# Editing a nanobody against an inorganic pyrophosphatase

The target is inorganic pyrophosphatase from Arachidicoccus.

Target sequence: MIKTTQVLHPWHGVETGKNAPEFVNCVVEIPQGSRSKYEIDKASGLLKLDRVIYSSFHYPANYGFIPQTYGDDKDPLDILIISSMTIQPMCIVEAKVIGVMQMLDGGEGDDKIIGVAANDPAINYYENIEELPKHFFSELRHFFEQYKVLEKKTVKVEEFGNKQQALGIIKEAMESYHKLFTEEK

Starting nanobody binder (both chains are numbered sequentially): QVQLQESGGGLVQPGGSLRLSCTASESLSSFYRMGWYRQISGKERELVARIKTSRDKTDYSDSVKGRFTITRDNTKNTVYLQMNSLKRGDTAVYYCNAIRFRGSSDEDIWGQGTQVTVSS

Modelled complex:
């Protein structure tokens, strides 16, 4: 029983996981199929509706972040979580990391880790991003490059990186988080 | 087991050049990063240069910037260190290194080393 008036912030209060970077805890923000773009509010830690997507695009996978990471965009690392099921927002899901989608959003790097839900037996046998159907990559590229067009914003998907590249990105982001948030006393 | 085979070391005059090669027994894409370290006699092993296996991001120690260049050839599973304008202080055993993540920990893989001697 928690004796407090505070709610744990999902970014800081959830551990990345003892088997990181190969297996990471993720906090889901946006369920697969959602047209509502949810994100964690940095100040409060509550789920916030950022906007309804201007176009008729729907998220192709469950989407969230890896807690206790700090990326180059000054946010926690984003992750696409492949599962046979839609996953509820604010749910903690363990994902097996299989690759990374490397992209630019307005000229800034905005990499998306790609993982499979570790506890989903229909999908958890994938080990590497290359094992996924080719059409899936076309759908990801199309979604991310197009979903902001009516907002007059440019996104370019550069390439898909392998598991080792993804694991290294996560490790560096964990180290950056430690340096920034552990050393700010 | 992954093996790293260095070559290209030797004796060279100050101001001269050498190219070191490091060939891996596996595809370079199975590693996150490769690099060269050196051990000057009586000192600890120190970074010389490193390169990520994607995005070609490189990093150099201050003592070699502008003189040494690290490159890779994925078709030959080989990383190169081009050493120009060599100085006596560059005399060392040069080691190839590869980093691979396995489970929740790093895997550090080292070559046997190759001697570089810069002498008058």

All structures and binding effects here are model predictions, and experiments might show otherwise.

## Candidate 1: S30N, F101Y

In the starting binder, our first reference, S30 of CDR1 grazes target Q164. F101 of CDR3 lies against target L167, G168 and K171 and makes a backbone hydrogen bond to Q164.

When both edits are applied, predicted binding strengthens, and this candidate becomes the reference. N30 remains peripheral. Y101 keeps the backbone bond and now rests on target P21 and L167, whose nonpolar surfaces suit an aromatic ring. Binder Y32 gains contact with target K171 but loses a hydrogen bond to E172. Neither edit can be credited alone.

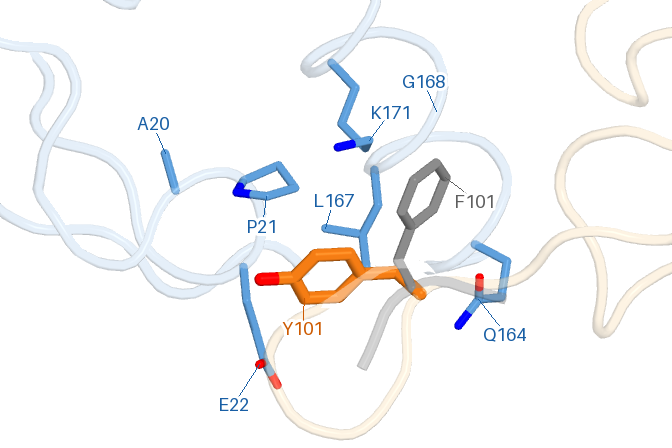
F101Y near target P21, Q164, L167 and K171, with the old side chain gray, the new one orange and target residues blue. Throughout, dashed lines are the polar contacts of just the one model drawn; the description keeps to bonds found in a majority of the models.

## Candidate 2: S29A

S29 of CDR1 forms a backbone hydrogen bond with target N162.

Assuming the binder acquires S29A, the complex is expected to be less stable, so the reference stands. The backbone bond survives, but binder Y32 loses contact with target K171. The serine hydroxyl may help shape the loop.

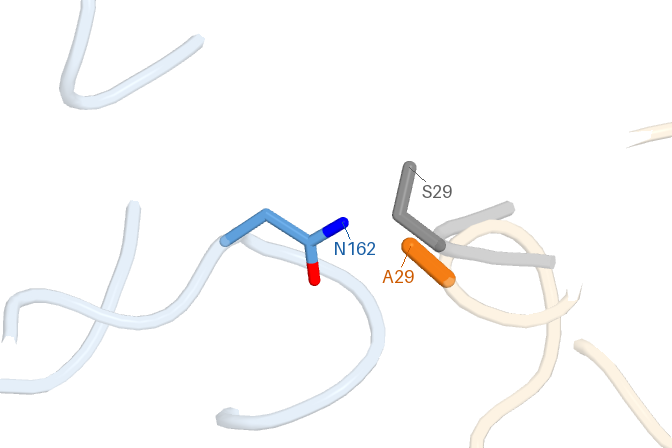
S29A beside target N162.

## Candidate 3: R55Y

R55 of CDR2 forms salt bridges with target D111 and E158, lies against Q102 and hydrogen-bonds to the M103 backbone.

The affinity prediction for R55Y is sharply down, and the edit is dropped. The model cannot place the binder reliably. A neutral ring probably cannot replace a long, positive side chain that pairs with two carboxylates.

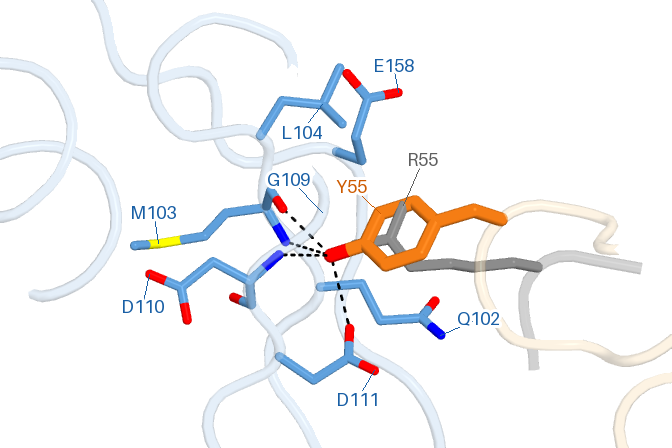
R55Y among target Q102, M103, D111 and E158.

## Candidate 4: F31D, K52Y, Y101V

F31 of CDR1 only brushes target Q164, K52 of CDR2 makes a salt bridge with target E172, and Y101 covers target P21 and L167.

This candidate is predicted to be a far poorer binder than the reference and is discarded. Its placement is uncertain. Losing a charge pair and two aromatic rings offers several explanations, which cannot be separated here.

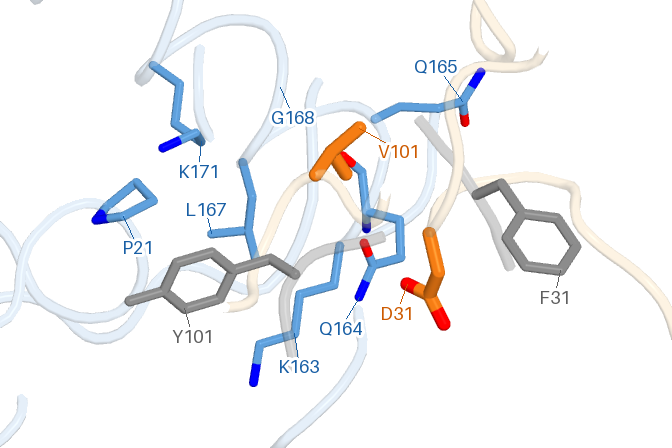
Y101V and F31D laid onto the earlier design's pose, near target P21, Q164 and L167.

## Candidate 5: R100G

R100 of CDR3 has only marginal contact with target Q164.

Under R100G, predicted binding is far worse, and the reference is kept. No dependable pose emerges, which so small a contact does not explain. Arginine may support the conformation of CDR3, and glycine could loosen the loop next to binder Y101.

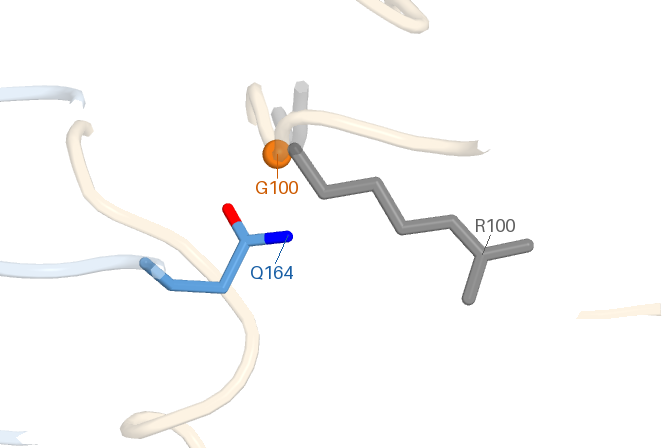
R100G beside target Q164.

## Candidate 6: Y32F, T53V, R55H

Y32 of CDR1 rests on target G168 and K171. In CDR2, T53 makes a backbone hydrogen bond to target Q165, and R55 bridges target D111 and E158.

With these edits, the modelled association weakens greatly, so none is retained. The binding geometry is unresolved. Histidine is shorter than arginine and mostly uncharged, making position 55 a suspect again, although two hydroxyls also disappear.

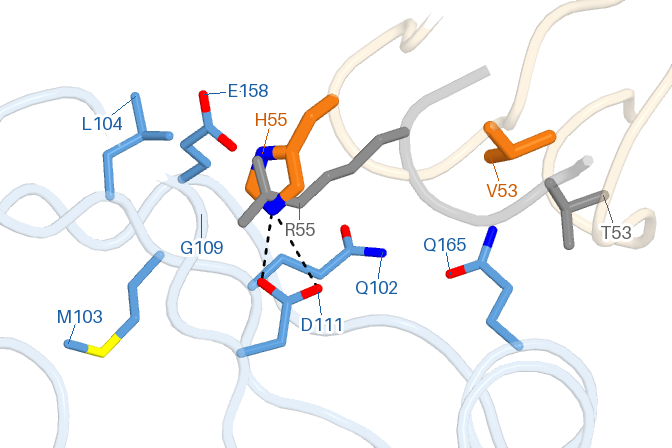
R55H and T53V near target Q102, D111, E158 and Q165.

## Candidate 7: Y32F, K57L, Y101R

Y32 touches target G168 and K171, K57 of CDR2 forms a salt bridge with target D72, and Y101 meets target P21 and L167.

If the binder takes all three edits, the predicted complex is much less stable, and the reference holds. The model finds no trustworthy arrangement. Leucine cannot pair with target D72, and arginine brings positive charge to a nonpolar patch near target K171. Either could contribute, as could Y32F.

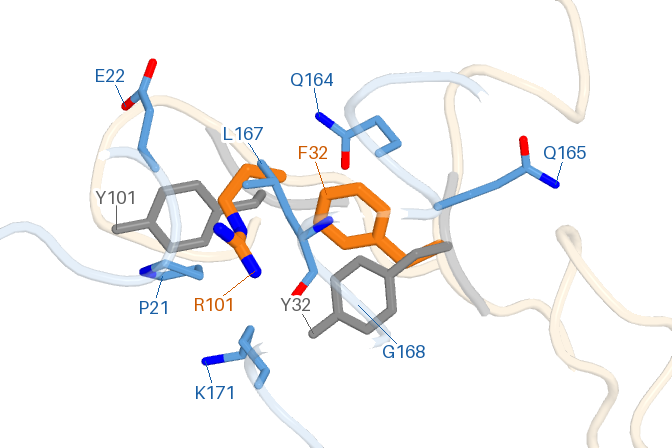
Y101R and Y32F laid onto the earlier design's pose, near target P21, L167, G168 and K171.

## Candidate 8: N30Q, R55Y, D106Y

N30 skims target Q164, R55 pairs with target D111 and E158, and D106 of CDR3 makes a salt bridge with target K171.

Computed affinity falls steeply, and the candidate is set aside. Its pose is unreliable. R55Y alone has a similar effect, so we learn little about the other edits beyond their failure to compensate.

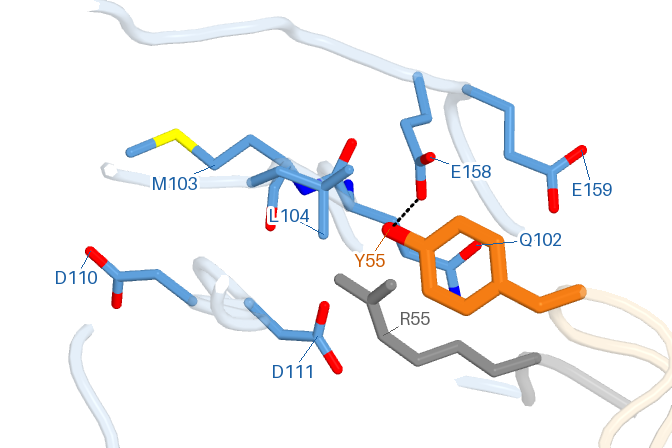
R55Y near target Q102, D111 and E158.

## Candidate 9: S54A

In the reference, S54 of CDR2 hydrogen-bonds to target Q102 and touches I169.

S54A is expected to make a better binder, and this candidate becomes the reference. Alanine gives up the hydrogen bond and nestles against target Q165 and I169, while binder Y101 gains contact with target E22. A small nonpolar group apparently suits the isoleucine's surroundings better than a hydroxyl, which is costly to strip of water.

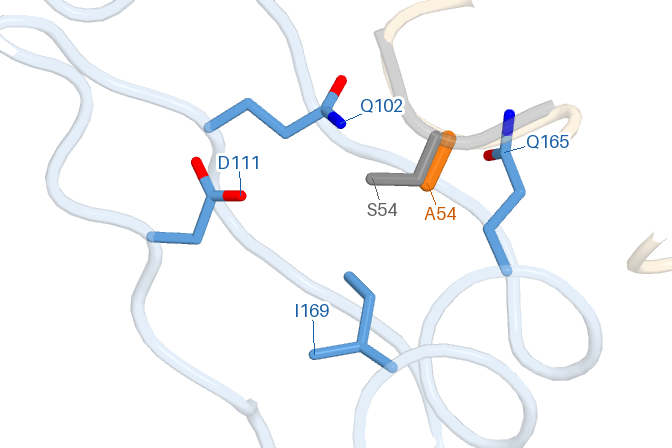
S54A near target Q102, Q165 and I169.

## Candidate 10: S29D, F31Y, R100E

S29 has its backbone bond to target N162, while F31 and R100 lie at the fringe of target Q164.

Under these edits, binding is predicted to be much worse, and the reference stays. The binder has no well-defined placement. Positions 29 and 100 have each proved sensitive alone, and negative charges there may disturb their loops.

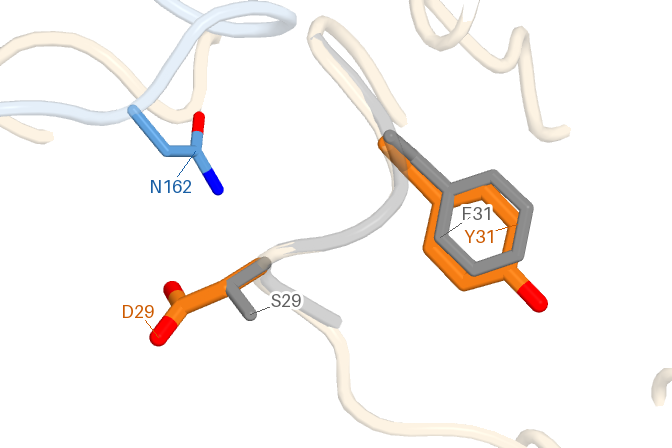
S29D and F31Y laid onto the earlier design's pose, near target N162.

## Candidate 11: S29H, N30Q, R100L

S29 bonds through the backbone to target N162, and N30 and R100 touch target Q164 only lightly.

When the three edits are applied, the modelled interaction weakens sharply, so they are dropped. The pose is again uncertain. Leucine restores bulk at position 100 but not charge, which may matter, though the CDR1 edits confound the comparison.

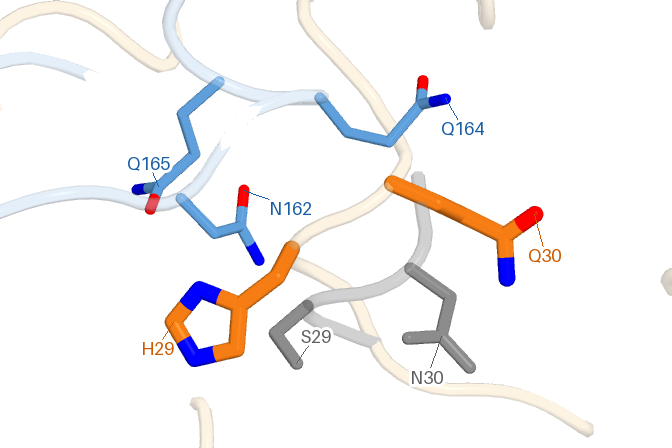
S29H and N30Q near target N162, Q164 and Q165.

## Candidate 12: S29N, A54S, R100L

A54 sits against target Q165 and I169, S29 bonds to target N162, and R100 grazes target Q164.

Should the binder acquire these edits, the complex is expected to be far less stable, leaving the reference in place. No credible pose is found. Serine at 54 reverses a gain, but earlier designs docked with it, so the other two edits are likelier causes.

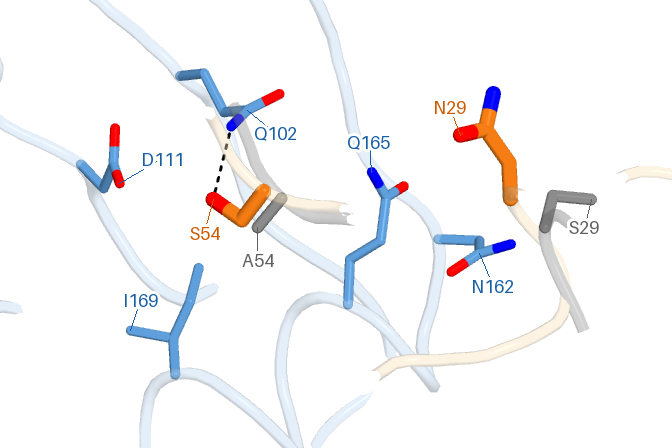
A54S and S29N near target N162, Q165 and I169.

## Candidate 13: S29G, F31A, Y101F

S29 bonds to target N162, F31 brushes target Q164, and Y101 contacts target P21, E22 and L167.

Predicted affinity is heavily reduced, and the candidate is discarded. The model cannot settle on a placement. Since the starting binder docks with F101, suspicion falls on CDR1, where a flexible glycine and a lost ring could unsettle the loop.

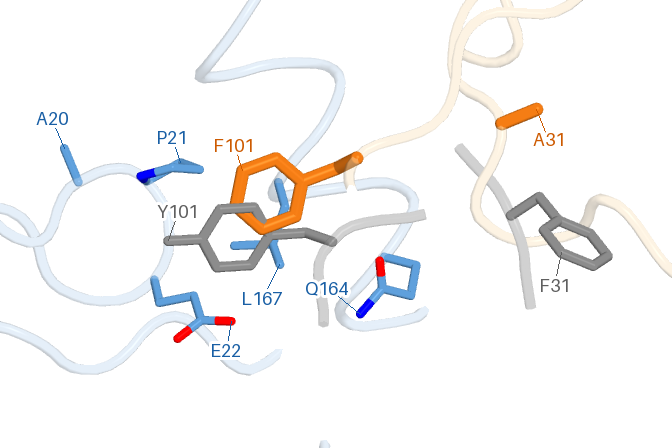
Y101F and F31A near target P21, E22, Q164 and L167.

## Candidate 14: T53F, I99K, D106E

T53 makes a backbone hydrogen bond to target Q165. In CDR3, I99 has no lasting contact with the target, and D106 forms a salt bridge with target K171.

This combination is predicted to bind better than the reference and replaces it. F53 loses the bond and only skims target Q165, K99 still makes no regular contact, and E106 preserves the salt bridge. Binder Y101 trades target E22 for K171, and binder S104 gains contact with target N19, including a hydrogen bond to its backbone. CDR3 may be seated better, but no single edit can be credited.

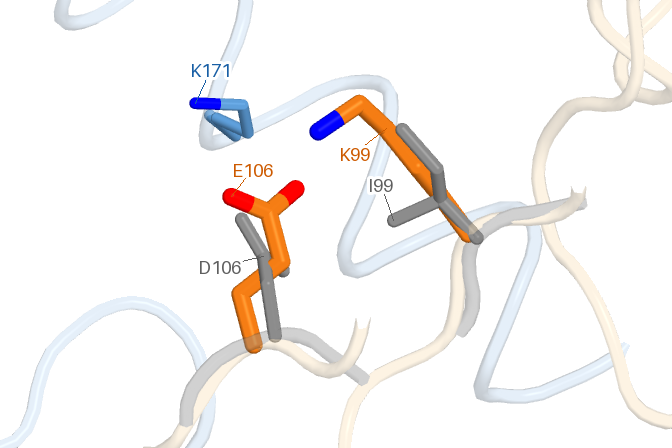
D106E and I99K, with target K171.

## Candidate 15: S105E, D108E

Neither S105 nor D108, both in CDR3, touches the target consistently.

Under these edits, predicted binding is about the same, so the reference is retained. Neither glutamate engages the target. Binder S104 loses hydrogen bonds to target N19 and E22, suggesting that these bonds contribute little.

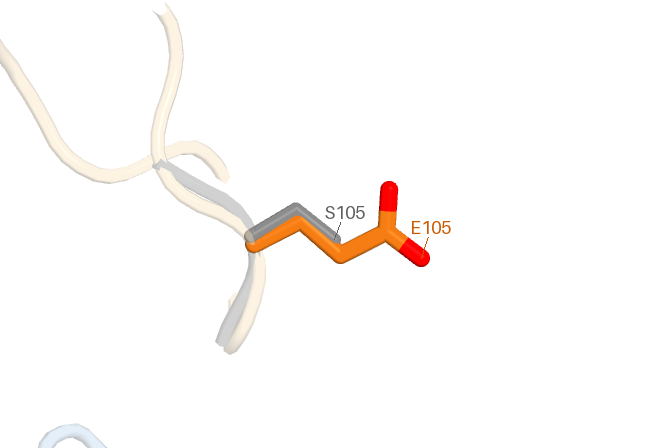
S105E, with no target residue close enough to be drawn.

## Candidate 16: Y32M, K52T, R100G

Y32 lies across target Q164, G168 and K171, K52 pairs with target E172, and R100 grazes target Q164.

With these edits applied, binding is expected to weaken greatly, and none is kept. The pose is indeterminate. R100G alone is similarly damaging, so any cost of losing the ring or the salt bridge is hidden.

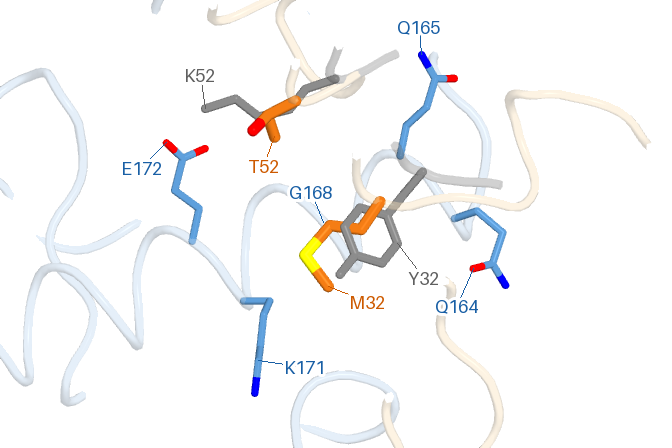
Y32M and K52T near target Q164, G168, K171 and E172.

## Candidate 17: R33E, E107Q, D108E

R33 of CDR1 and E107 and D108 of CDR3 all lack persistent contact with the target.

Assuming the binder acquires these edits, the modelled complex is more stable, and this candidate becomes the reference. The new residues make no regular target contacts either. Binder E106 even loses its salt bridge to target K171, and binder S104 a hydrogen bond to target E22. The contacts do not explain the gain, which might arise from charge interactions within the binder.

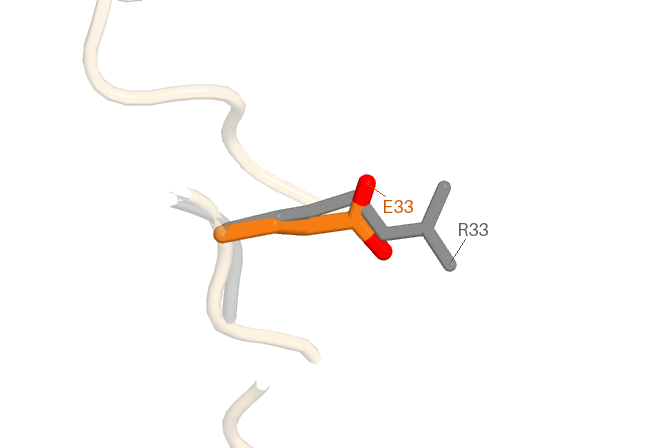
R33E, with no target residue near enough to be shown.

## Candidate 18: F53Q, A54R

F53 skims target Q165, and A54 fits against target Q165 and I169.

The affinity prediction is down, and the reference stands. Q53 hydrogen-bonds to target N162, and R54 forms salt bridges with target D72 and D111. However, binder K57 loses its bridge to target D72, and binder Y32 its contact with target Q164. The arginine may compete for acidic partners already in use, although its effect is not isolated.

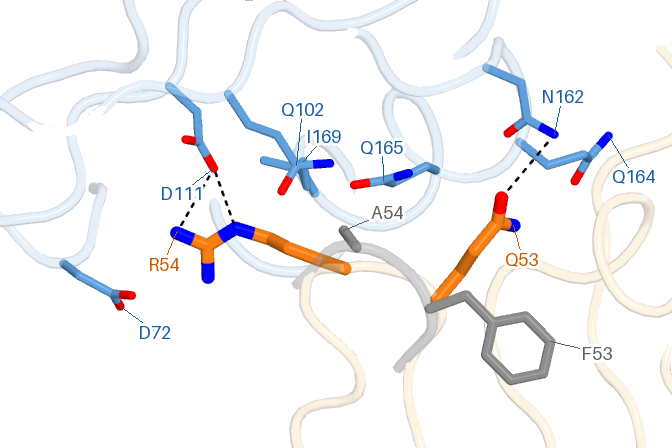
A54R and F53Q near target D72, D111, N162, Q165 and I169.

## What the predictions favor

Candidate 17 is the best design, carrying S30N, R33E, T53F, S54A, I99K, F101Y, D106E, E107Q and D108E. Its interface is modelled with confidence, and it is predicted to bind far better than the starting nanobody.

Final sequence: QVQLQESGGGLVQPGGSLRLSCTASESLSNFYEMGWYRQISGKERELVARIKFARDKTDYSDSVKGRFTITRDNTKNTVYLQMNSLKRGDTAVYYCNAKRYRGSSEQEIWGQGTQVTVSS

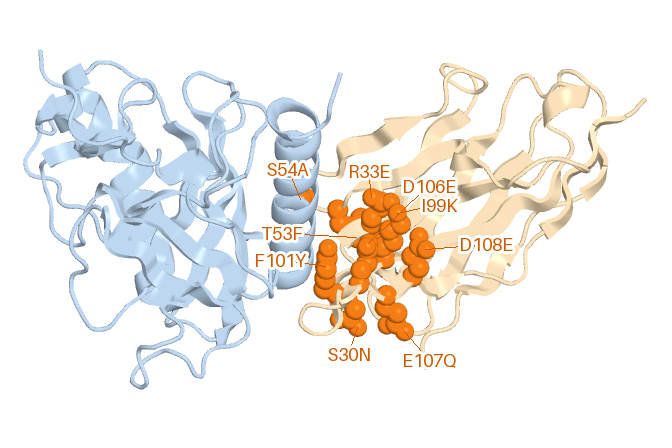
The final complex, with the target pale blue, the binder pale orange and side chains that differ from the start as orange spheres.

The predictions favor positive CDR2 side chains facing the target's acidic residues. Binder R55, paired with target D111 and E158, has the strongest support. Binder K52 pairs with target E172 and binder K57 with target D72, though neither is tested alone.

Along the target helix from Q164 to E172, the favored designs place tyrosines at binder positions 32 and 101, with Y101 also reaching target P21. A small nonpolar residue at binder position 54 suits target Q165 and I169. Binder E106 remains against target K171, but a salt bridge there appears dispensable.

The predictions also favor keeping binder S29 and R100, whose importance exceeds their side-chain contacts. They argue against replacing R55 with a ring, placing glycine at 100, or adding salt bridges at the expense of existing ones.